Biochemist: How does a small binder grip a site made of glycine-rich loops, exposed backbone and scattered charges, all of which water already satisfies?

Structural biologist: It has to replace that water with well-placed polar groups and cover what nonpolar surface there is. Our target is the Appr-1-p processing protein from Paenibacillus. The structures and binding effects we discuss are inferred by computation, not observed.

Biochemist: The target sequence is: MTIQIVNGDLLEASEDILGHQVNCQGVMGSGIAKILRDRYPSLYPEYKKYCDQYTPDGLLGHCQLVQTGAKYTANLFGQLNYGRSKIRYTDYAALEQALTTLKTEAQAKGLSVALPYNIGCGLANGEWSVVEEMIGKVFADYEVTLYKI

The starting design, a 92-residue minibinder, is: QSLFERLLRDPSLRDLYEDMSTHLRRTLRSTGELAPGDGLDSSQERALRAMFVYYAPKIQRGESSEEDFFFLFGDIMQDPEARREFLAAAAQ

Predicted complex (target, then binder):
């Protein structure tokens, strides 16, 4: 078994890396991104600095690992834009690439990984059945914990 | 000091303005309307400041939320016609 689901707050997770999906426009204005930005003062400046090295399209599929206190936060560039419309902002290929990079780096460093349950499926309108299957494939040989409120 | 400068003393509103500025620059670079490394021109800056000065006091008074404004601005940046109208209003 490679996916564990825990009822709890991601910000209270015991894992070494907290992952979340980010847009490629260089802003963290809503959802879990805003919460993490407020919690970890270093997160947003590092995210912006990283974004400035690329065009928006050039960021799709990237995973940026940022040291945030005693943990890491992984910015997963799984969507180009953000919004409240009913279109799907989550780019499945980009999210899979970002998750693959996260898993590879975490495994190489022996670091545990936590993700929010429904990652990419809230305001970004991804389908959880698709994303959950994707996570299962990427983390087939390495454990990941999903935090569900 | 101007109203704009006073509003930027609030760290939350300063972050909001930085987000607006970042998003507009990245959008204009994607369309080729702004060269890599260039800052916004005076007309583009006026458009940002005008919108910010209009909405930021409403946020401070609780009449609007930062999140609602964040999504409104994002919608404008994603819509070429709305973006052109936003920028054109400041050119007048």
């Amino acid at each position: 078994m490679t996916i564990q689901i825990v009822n709890g707050d991601l910000l209270e997770a015991s894992e070494d890396i907290l992952g979340h999906q980010v847009n490629c426009q260089g802003v963290m204005g809503s959802g879990i991104a805003k919460i993490l930005r407020d919690r970890y003062p270093s997160l947003y400046p590092e995210y912006k600095k990283y974004c400035d090295q690329y065009t928006p399209d050039g960021l799709l599929g990237h995973c940026q690992l940022v040291q945030t206190g005693a943990k890491y936060t992984a910015n997963l560039f799984g969507q180009l834009n953000y919004g409240r419309s009913k279109i799907r902002y989550t780019d499945y290929a980009a999210l899979e690439q970002a998750l693959t990079t996260l898993k590879t780096e975490a495994q190489a460093k022996g670091l545990s990984v936590a993700l929010p349950y429904n990652i990419g499926c809230g305001l970004a309108n991804g389908e959880w059945s698709v994303v959950e299957e994707m996570i299962g494939k990427v983390f087939a040989d390495y454990e990941v914990t999903l935090y569900k409120i | 000091q101007s109203l704009f400068e006073r509003l930027l003393r609030d760290p939350s509103l300063r972050d909001l303005y930085e987000d607006m500025s970042t998003h507009l620059r990245r959008t204009l670079r994607s369309t080729g309307e702004l060269a890599p490394g260039d800052g916004l021109d005076s007309s583009q800056e006026r458009a940002l400041r005008a919108m910010f000065v209009y909405y930021a006091p409403k946020i401070q008074r609780g009449e609007s939320s930062e999140e609602d404004f964040f999504f409104l601005f994002g919608d404008i940046m994603q819509d070429p016609e709305a973006r052109r109208e936003f920028l054109a209003a400041a050119a007048q």

What happens when the binder's Arg26 goes to Gly?

Structural biologist: It comes out far behind in the prediction. From helix 2, the arginine hydrogen-bonds to the backbone of target Cys24, Cys51 and Tyr54 and rests against Gln25 and Pro56. Glycine offers no side chain and tends to loosen helices, and no reliable pose emerges.

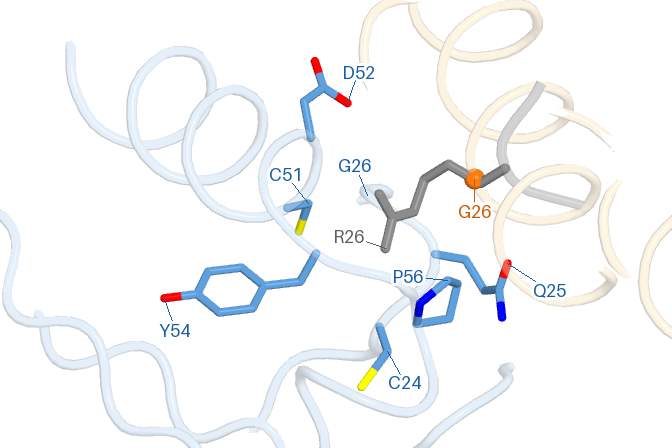
Arg26 to Gly near target Cys24, Cys51 and Tyr54, with the old side chain in gray, the new residue in orange and target residues in blue. These views use one predicted model apiece and draw its polar contacts as dashes; only those that persist from model to model count as bonds in the text.

Biochemist: And Glu67 to Arg, in the binder's helix 4?

Structural biologist: That is predicted to destabilize the complex severely. The glutamate lies against target Ser30 and forms a salt bridge with Arg84. Arginine brings extra bulk and the opposite charge, either of which could explain why the binder's placement becomes uncertain.

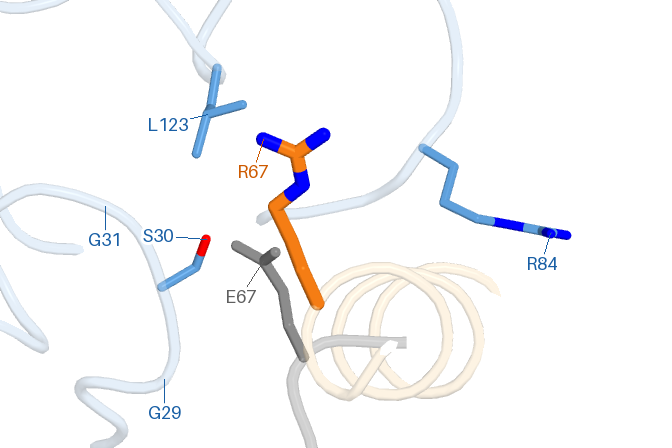
Glu67 to Arg beside target Ser30 and Arg84.

Biochemist: What about binder Arg26 to Lys?

Structural biologist: It falls far behind in the prediction, with no dependable pose. Lysine keeps the charge, but its compact amine probably cannot span the target's backbone carbonyls as arginine's broad, flat guanidinium does.

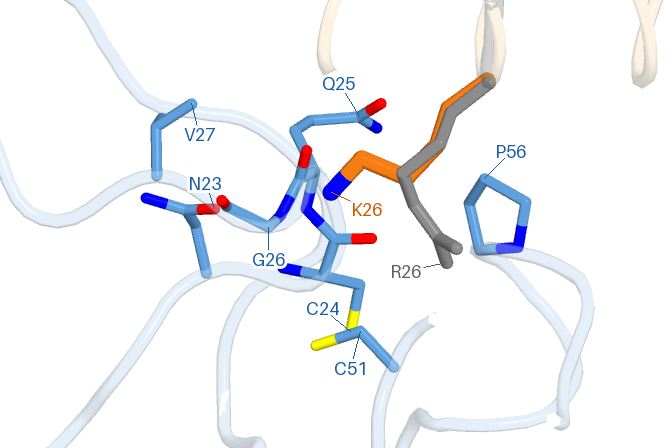
Arg26 to Lys, laid onto the earlier design's pose, near target Cys24, Gln25 and Cys51.

Biochemist: How does His23 to Asn fare, in the binder's helix 2?

Structural biologist: It comes out far ahead in the prediction and becomes the baseline. Histidine touches target Gln25 and Tyr82, hydrogen-bonding to the latter. Asparagine keeps that bond and nestles against Val27 instead. Binder Asp15 and Glu18 also gain packing against target Arg37 and Tyr44, although Asp15 nears the like-charged Asp38. The smaller side chain may let the helix seat better.

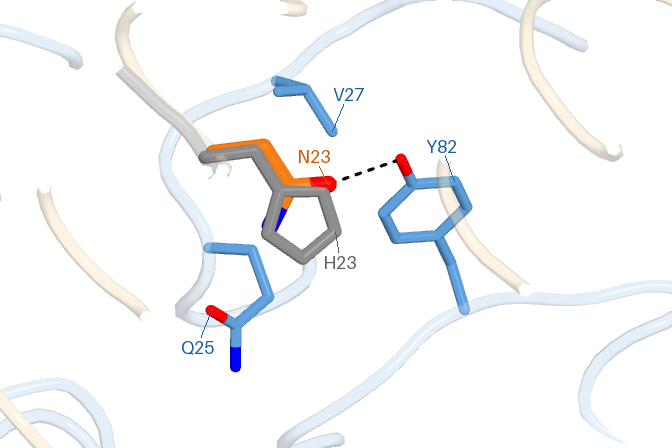
His23 to Asn among target Gln25, Val27 and Tyr82.

Biochemist: Suppose the binder takes Asn23 to Trp together with Arg29 to Asn.

Structural biologist: The pair is predicted to destabilize the complex greatly, and no trustworthy pose remains. Arg29 only grazes target Asp52 and Tyr54, whereas Asn23 fits against Val27 and bonds to Tyr82. I suspect crowding by the indole, but the changes aren't separated.

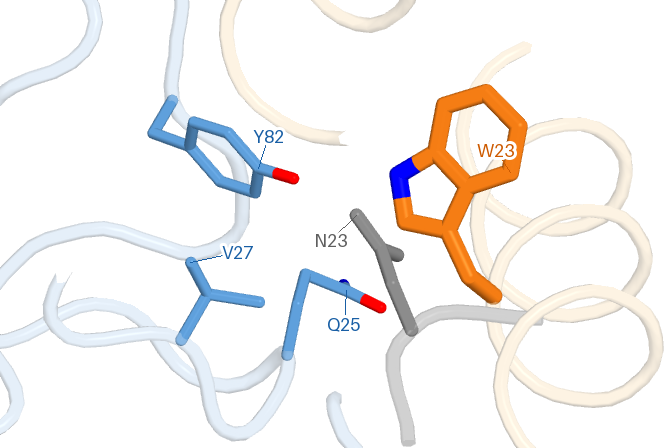
Asn23 to Trp near target Gln25, Val27 and Tyr82.

Biochemist: What do Asp41 to Thr and Phe71 to Leu do for the binder?

Structural biologist: Together they are predicted to stabilize the complex, and both enter the baseline. Loop position 41 has no lasting target contact either way. In helix 4, leucine retains phenylalanine's packing on target Gly83, Arg84 and Leu123 but releases Ser30 and Tyr82.

Binder Glu67 gains a hydrogen bond to the target's Gly31 backbone, and Leu72 meets Arg84, while Asp68 loses its salt bridge there. Binder Arg26 trades packing on target Gln25 for a bond to its backbone. Leucine may allow a better fit, though neither change can take the credit alone.

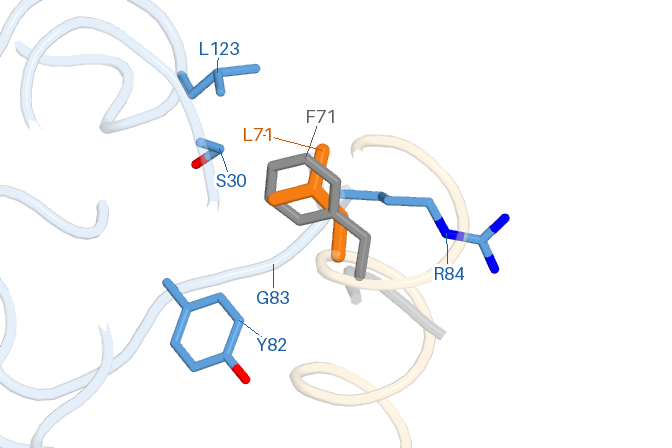
Phe71 to Leu near target Gly83, Arg84 and Leu123.

Biochemist: Does Glu33 to Gln, in a binder loop, matter?

Structural biologist: It comes out behind in the prediction. Neither residue steadily touches the target, yet binder Glu18, Asp19 and Asn23 lose contacts with target Tyr44, Met28 and Val27, respectively. How removing this charge would cause that is unclear.

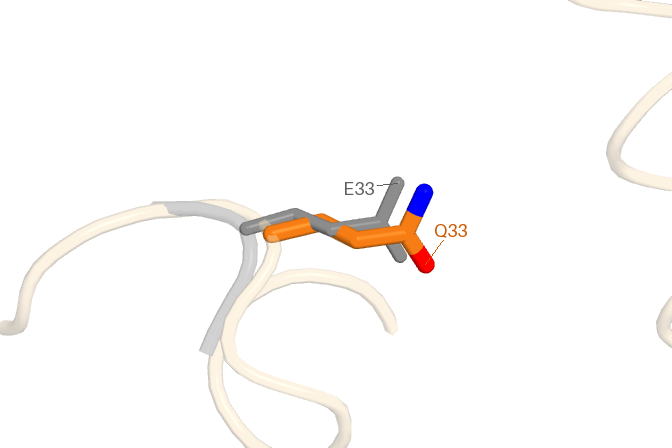
Glu33 to Gln, with no target residue close enough to draw.

Biochemist: And Ile59 to Val with Gln60 to Ala, in the binder's helix 3?

Structural biologist: The prediction puts them far behind the baseline. Both positions stay off the interface. Binder Asp15 loses its salt bridge with target Arg37, while contacts appear at target Gln25 and Gly83. Trimming these side chains might disturb the binder's own packing, but the contacts don't establish that.

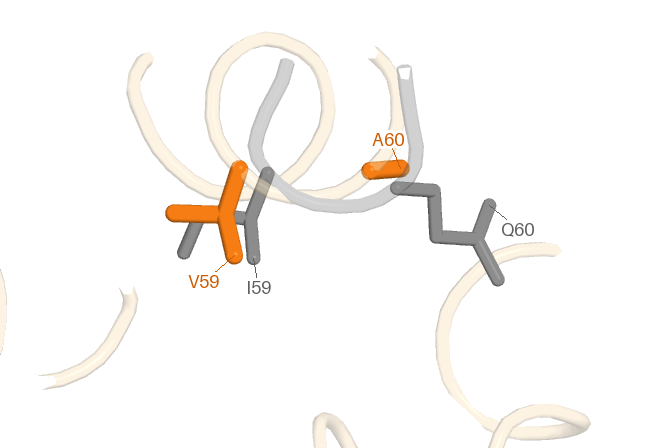
Ile59 to Val and Gln60 to Ala, with no target residue within drawing range.

Biochemist: What if binder Asn23 goes to Gln?

Structural biologist: A large destabilization is predicted. The same amide, carried one methylene farther out, leaves target Val27 and Tyr82 and bonds to Gln25. Binder Asp19 also loses its bond to the target's Met28 backbone. Like histidine, glutamine leans on Gln25, which suggests that a shorter reach suits this spot.

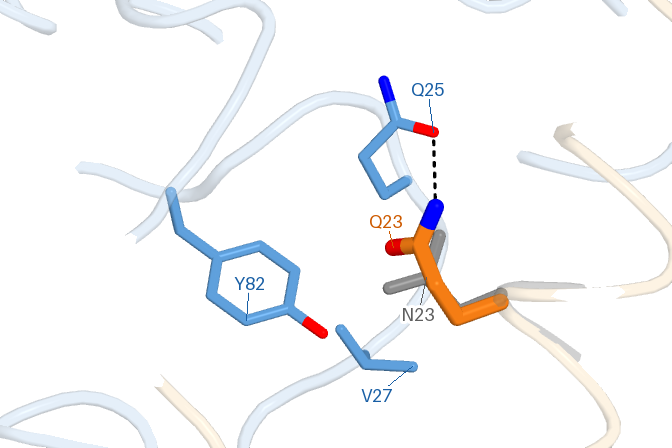
Asn23 to Gln among target Gln25, Val27 and Tyr82.

Biochemist: How about binder Leu16 to Ile plus Tyr55 to Glu?

Structural biologist: That step comes out far behind in the prediction. Neither position holds a target contact, before or after. Binder Asp15 lets go of target Arg37, although Asp19 gains a salt bridge with Lys48. Branching near the backbone in helix 2, or a charge replacing a ring in helix 3, could strain the fold, but that is conjecture.

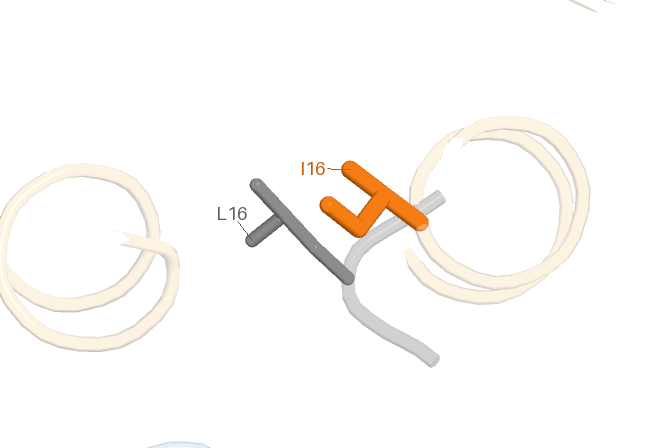
Leu16 to Ile, with no target residue near enough to show.

Biochemist: And lengthening binder Asp19 to Glu?

Structural biologist: It comes out about level in the prediction, so the baseline keeps aspartate. Both acids touch target Val27, bond to the Met28 backbone and pair with Arg37. Glutamate swaps a hydrogen bond to Tyr44 for packing against Tyr44 and Arg37. Binder Glu18 and Arg25 lose salt bridges as other packing appears, so the trades seem to cancel.

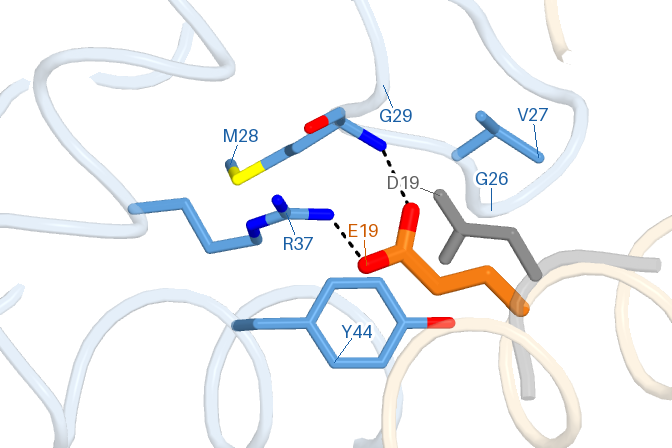
Asp19 to Glu near target Met28, Arg37 and Tyr44.

Biochemist: What comes of Glu67 to His with Gln78 to Ala, both in the binder's helix 4?

Structural biologist: They are predicted to destabilize the complex substantially. The new residues still touch target Ser30 and Asn81, respectively, but the hydrogen bonds to the Gly31 and Tyr82 backbone disappear, and helix 2 sheds contacts too. A new bond from binder Asp75 to target Tyr89 apparently cannot compensate. I can't divide the loss between the changes.

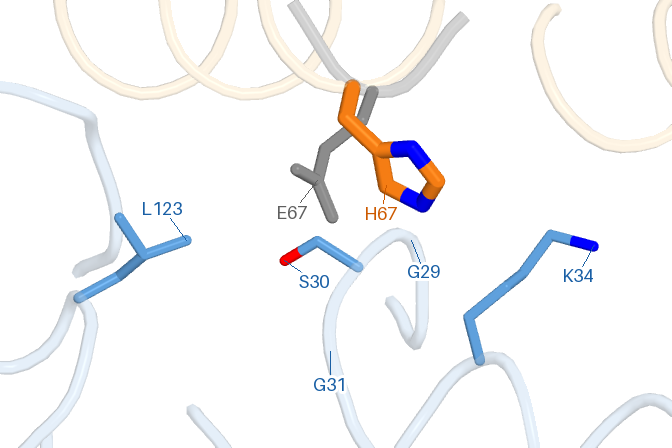
Glu67 to His beside target Ser30 and Gly31.

Biochemist: What does Thr22 to Phe do in the binder's helix 2?

Structural biologist: It comes out behind in the prediction. Threonine sits against target Gly26 and Lys48, and the ring extends that contact to Cys51 and Asp52. However, binder Asp15 loses its hold on target Arg37. The added bulk may nudge the helix out of place.

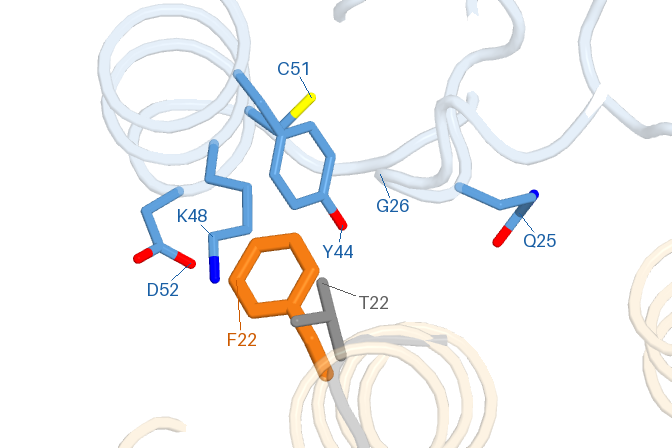
Thr22 to Phe near target Gly26, Lys48, Cys51 and Asp52.

Biochemist: And binder Thr27 to Ser with Gln78 to Asp?

Structural biologist: The predicted destabilization is large, and the pose is no longer credible. Thr27 merely brushes target Gln25, while Gln78 touches Asn81 and bonds to the Tyr82 backbone. Aspartate is shorter and cannot donate a hydrogen bond, making it the likelier cause, though it isn't tested alone.

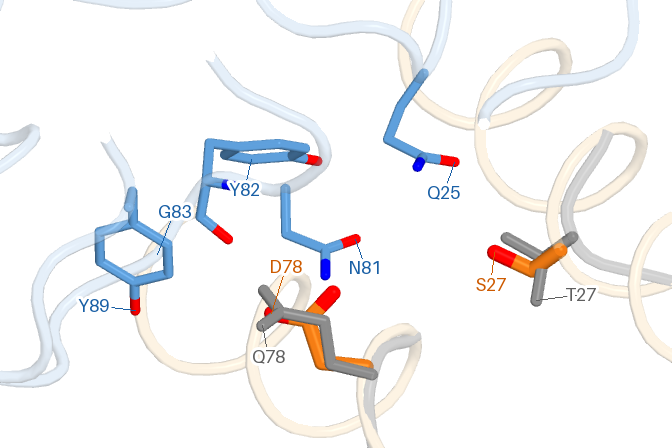
Gln78 to Asp and Thr27 to Ser, laid onto the earlier design's pose, near target Gln25, Asn81 and Tyr82.

Biochemist: What about shortening binder Glu67 to Asp?

Structural biologist: It ends up far behind in the prediction. Aspartate still touches target Ser30 but misses the Gly31 backbone, and binder Asp19, Asn23 and Arg25 lose contacts as well. Considering arginine and histidine too, this position seems to need both glutamate's charge and its reach.

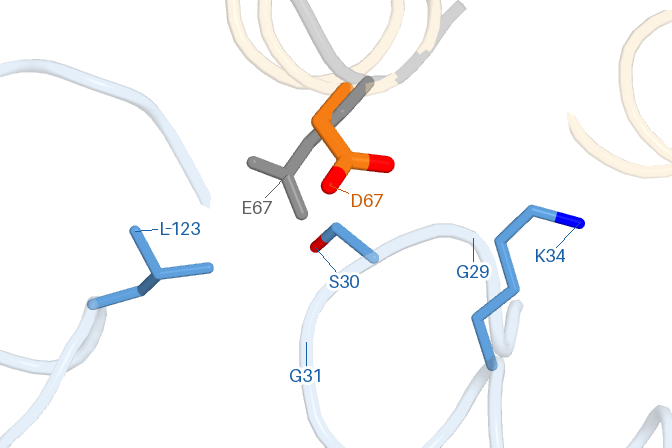
Glu67 to Asp beside target Ser30 and Gly31.

Biochemist: How does binder Leu72 to Trp turn out?

Structural biologist: It is predicted to destabilize the complex. Either side chain lies against target Arg84, so the indole finds no new partner, while helix 2 loses contacts with target Val27, Met28 and Asp52. Perhaps the larger ring tilts the binder.

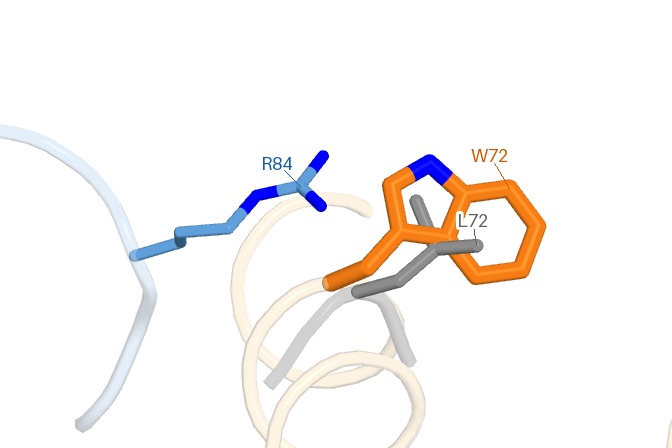
Leu72 to Trp against target Arg84.

Biochemist: And binder Arg26 to Glu?

Structural biologist: That comes out far behind in the prediction, without a convincing pose. In the baseline, arginine bonds to the backbone of target Cys24, Gln25, Cys51 and Tyr54 and pairs with Asp52. A carboxylate cannot donate to carbonyls and would probably repel that aspartate.

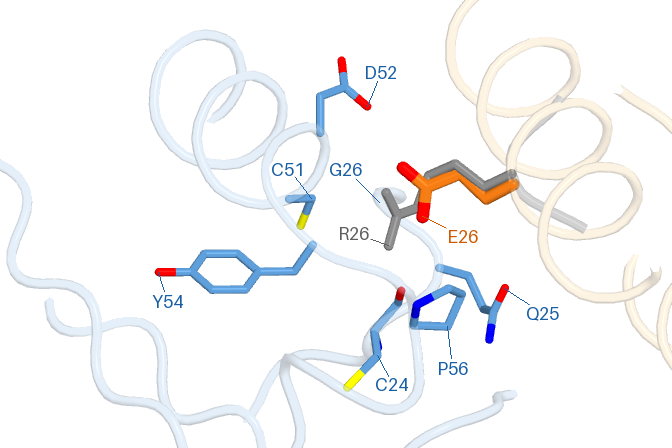
Arg26 to Glu, laid onto the earlier design's pose, near target Cys24, Cys51, Asp52 and Tyr54.

Biochemist: Which design is best overall?

Structural biologist: The one carrying His23 to Asn, Asp41 to Thr and Phe71 to Leu. It comes out far ahead of the start in the prediction, with a confidently modelled interface. Its sequence is: QSLFERLLRDPSLRDLYEDMSTNLRRTLRSTGELAPGDGLTSSQERALRAMFVYYAPKIQRGESSEEDFFLLFGDIMQDPEARREFLAAAAQ

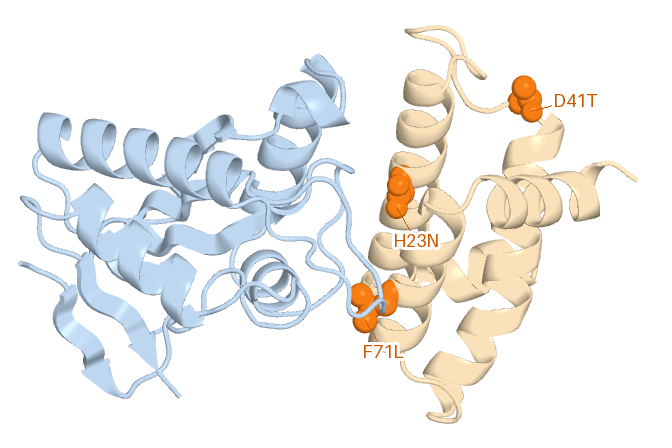
The final complex, with the target pale blue, the binder pale orange and side chains that differ from the start as orange spheres.

Biochemist: So what does this target want from a binder?

Structural biologist: On helix 2, the predictions favor arginine at 26 for the target's exposed backbone and Asp52, and a short amide at 23 for Val27 and Tyr82. They accept either acid at 19, facing Arg37, and prefer threonine to phenylalanine at 22. Binder Asp15 and Glu18 add salt bridges to target Arg37 and Lys48.

On helix 4, they favor glutamate at 67, reaching the target's Gly31 backbone, and leucines at 71 and 72 against Arg84. Glutamine at 78 bonds to the target's Tyr82 backbone, though its support, like Leu71's, comes from paired changes. Binder Phe70, covering target Val27 and Tyr82, and Asp75, pairing with Arg84, are never varied.

The predictions argue against extra bulk at 22, 23 and 72, against reversing the charge at 26 or 67, and against assuming that a similar side chain, or one away from the interface, is a harmless swap.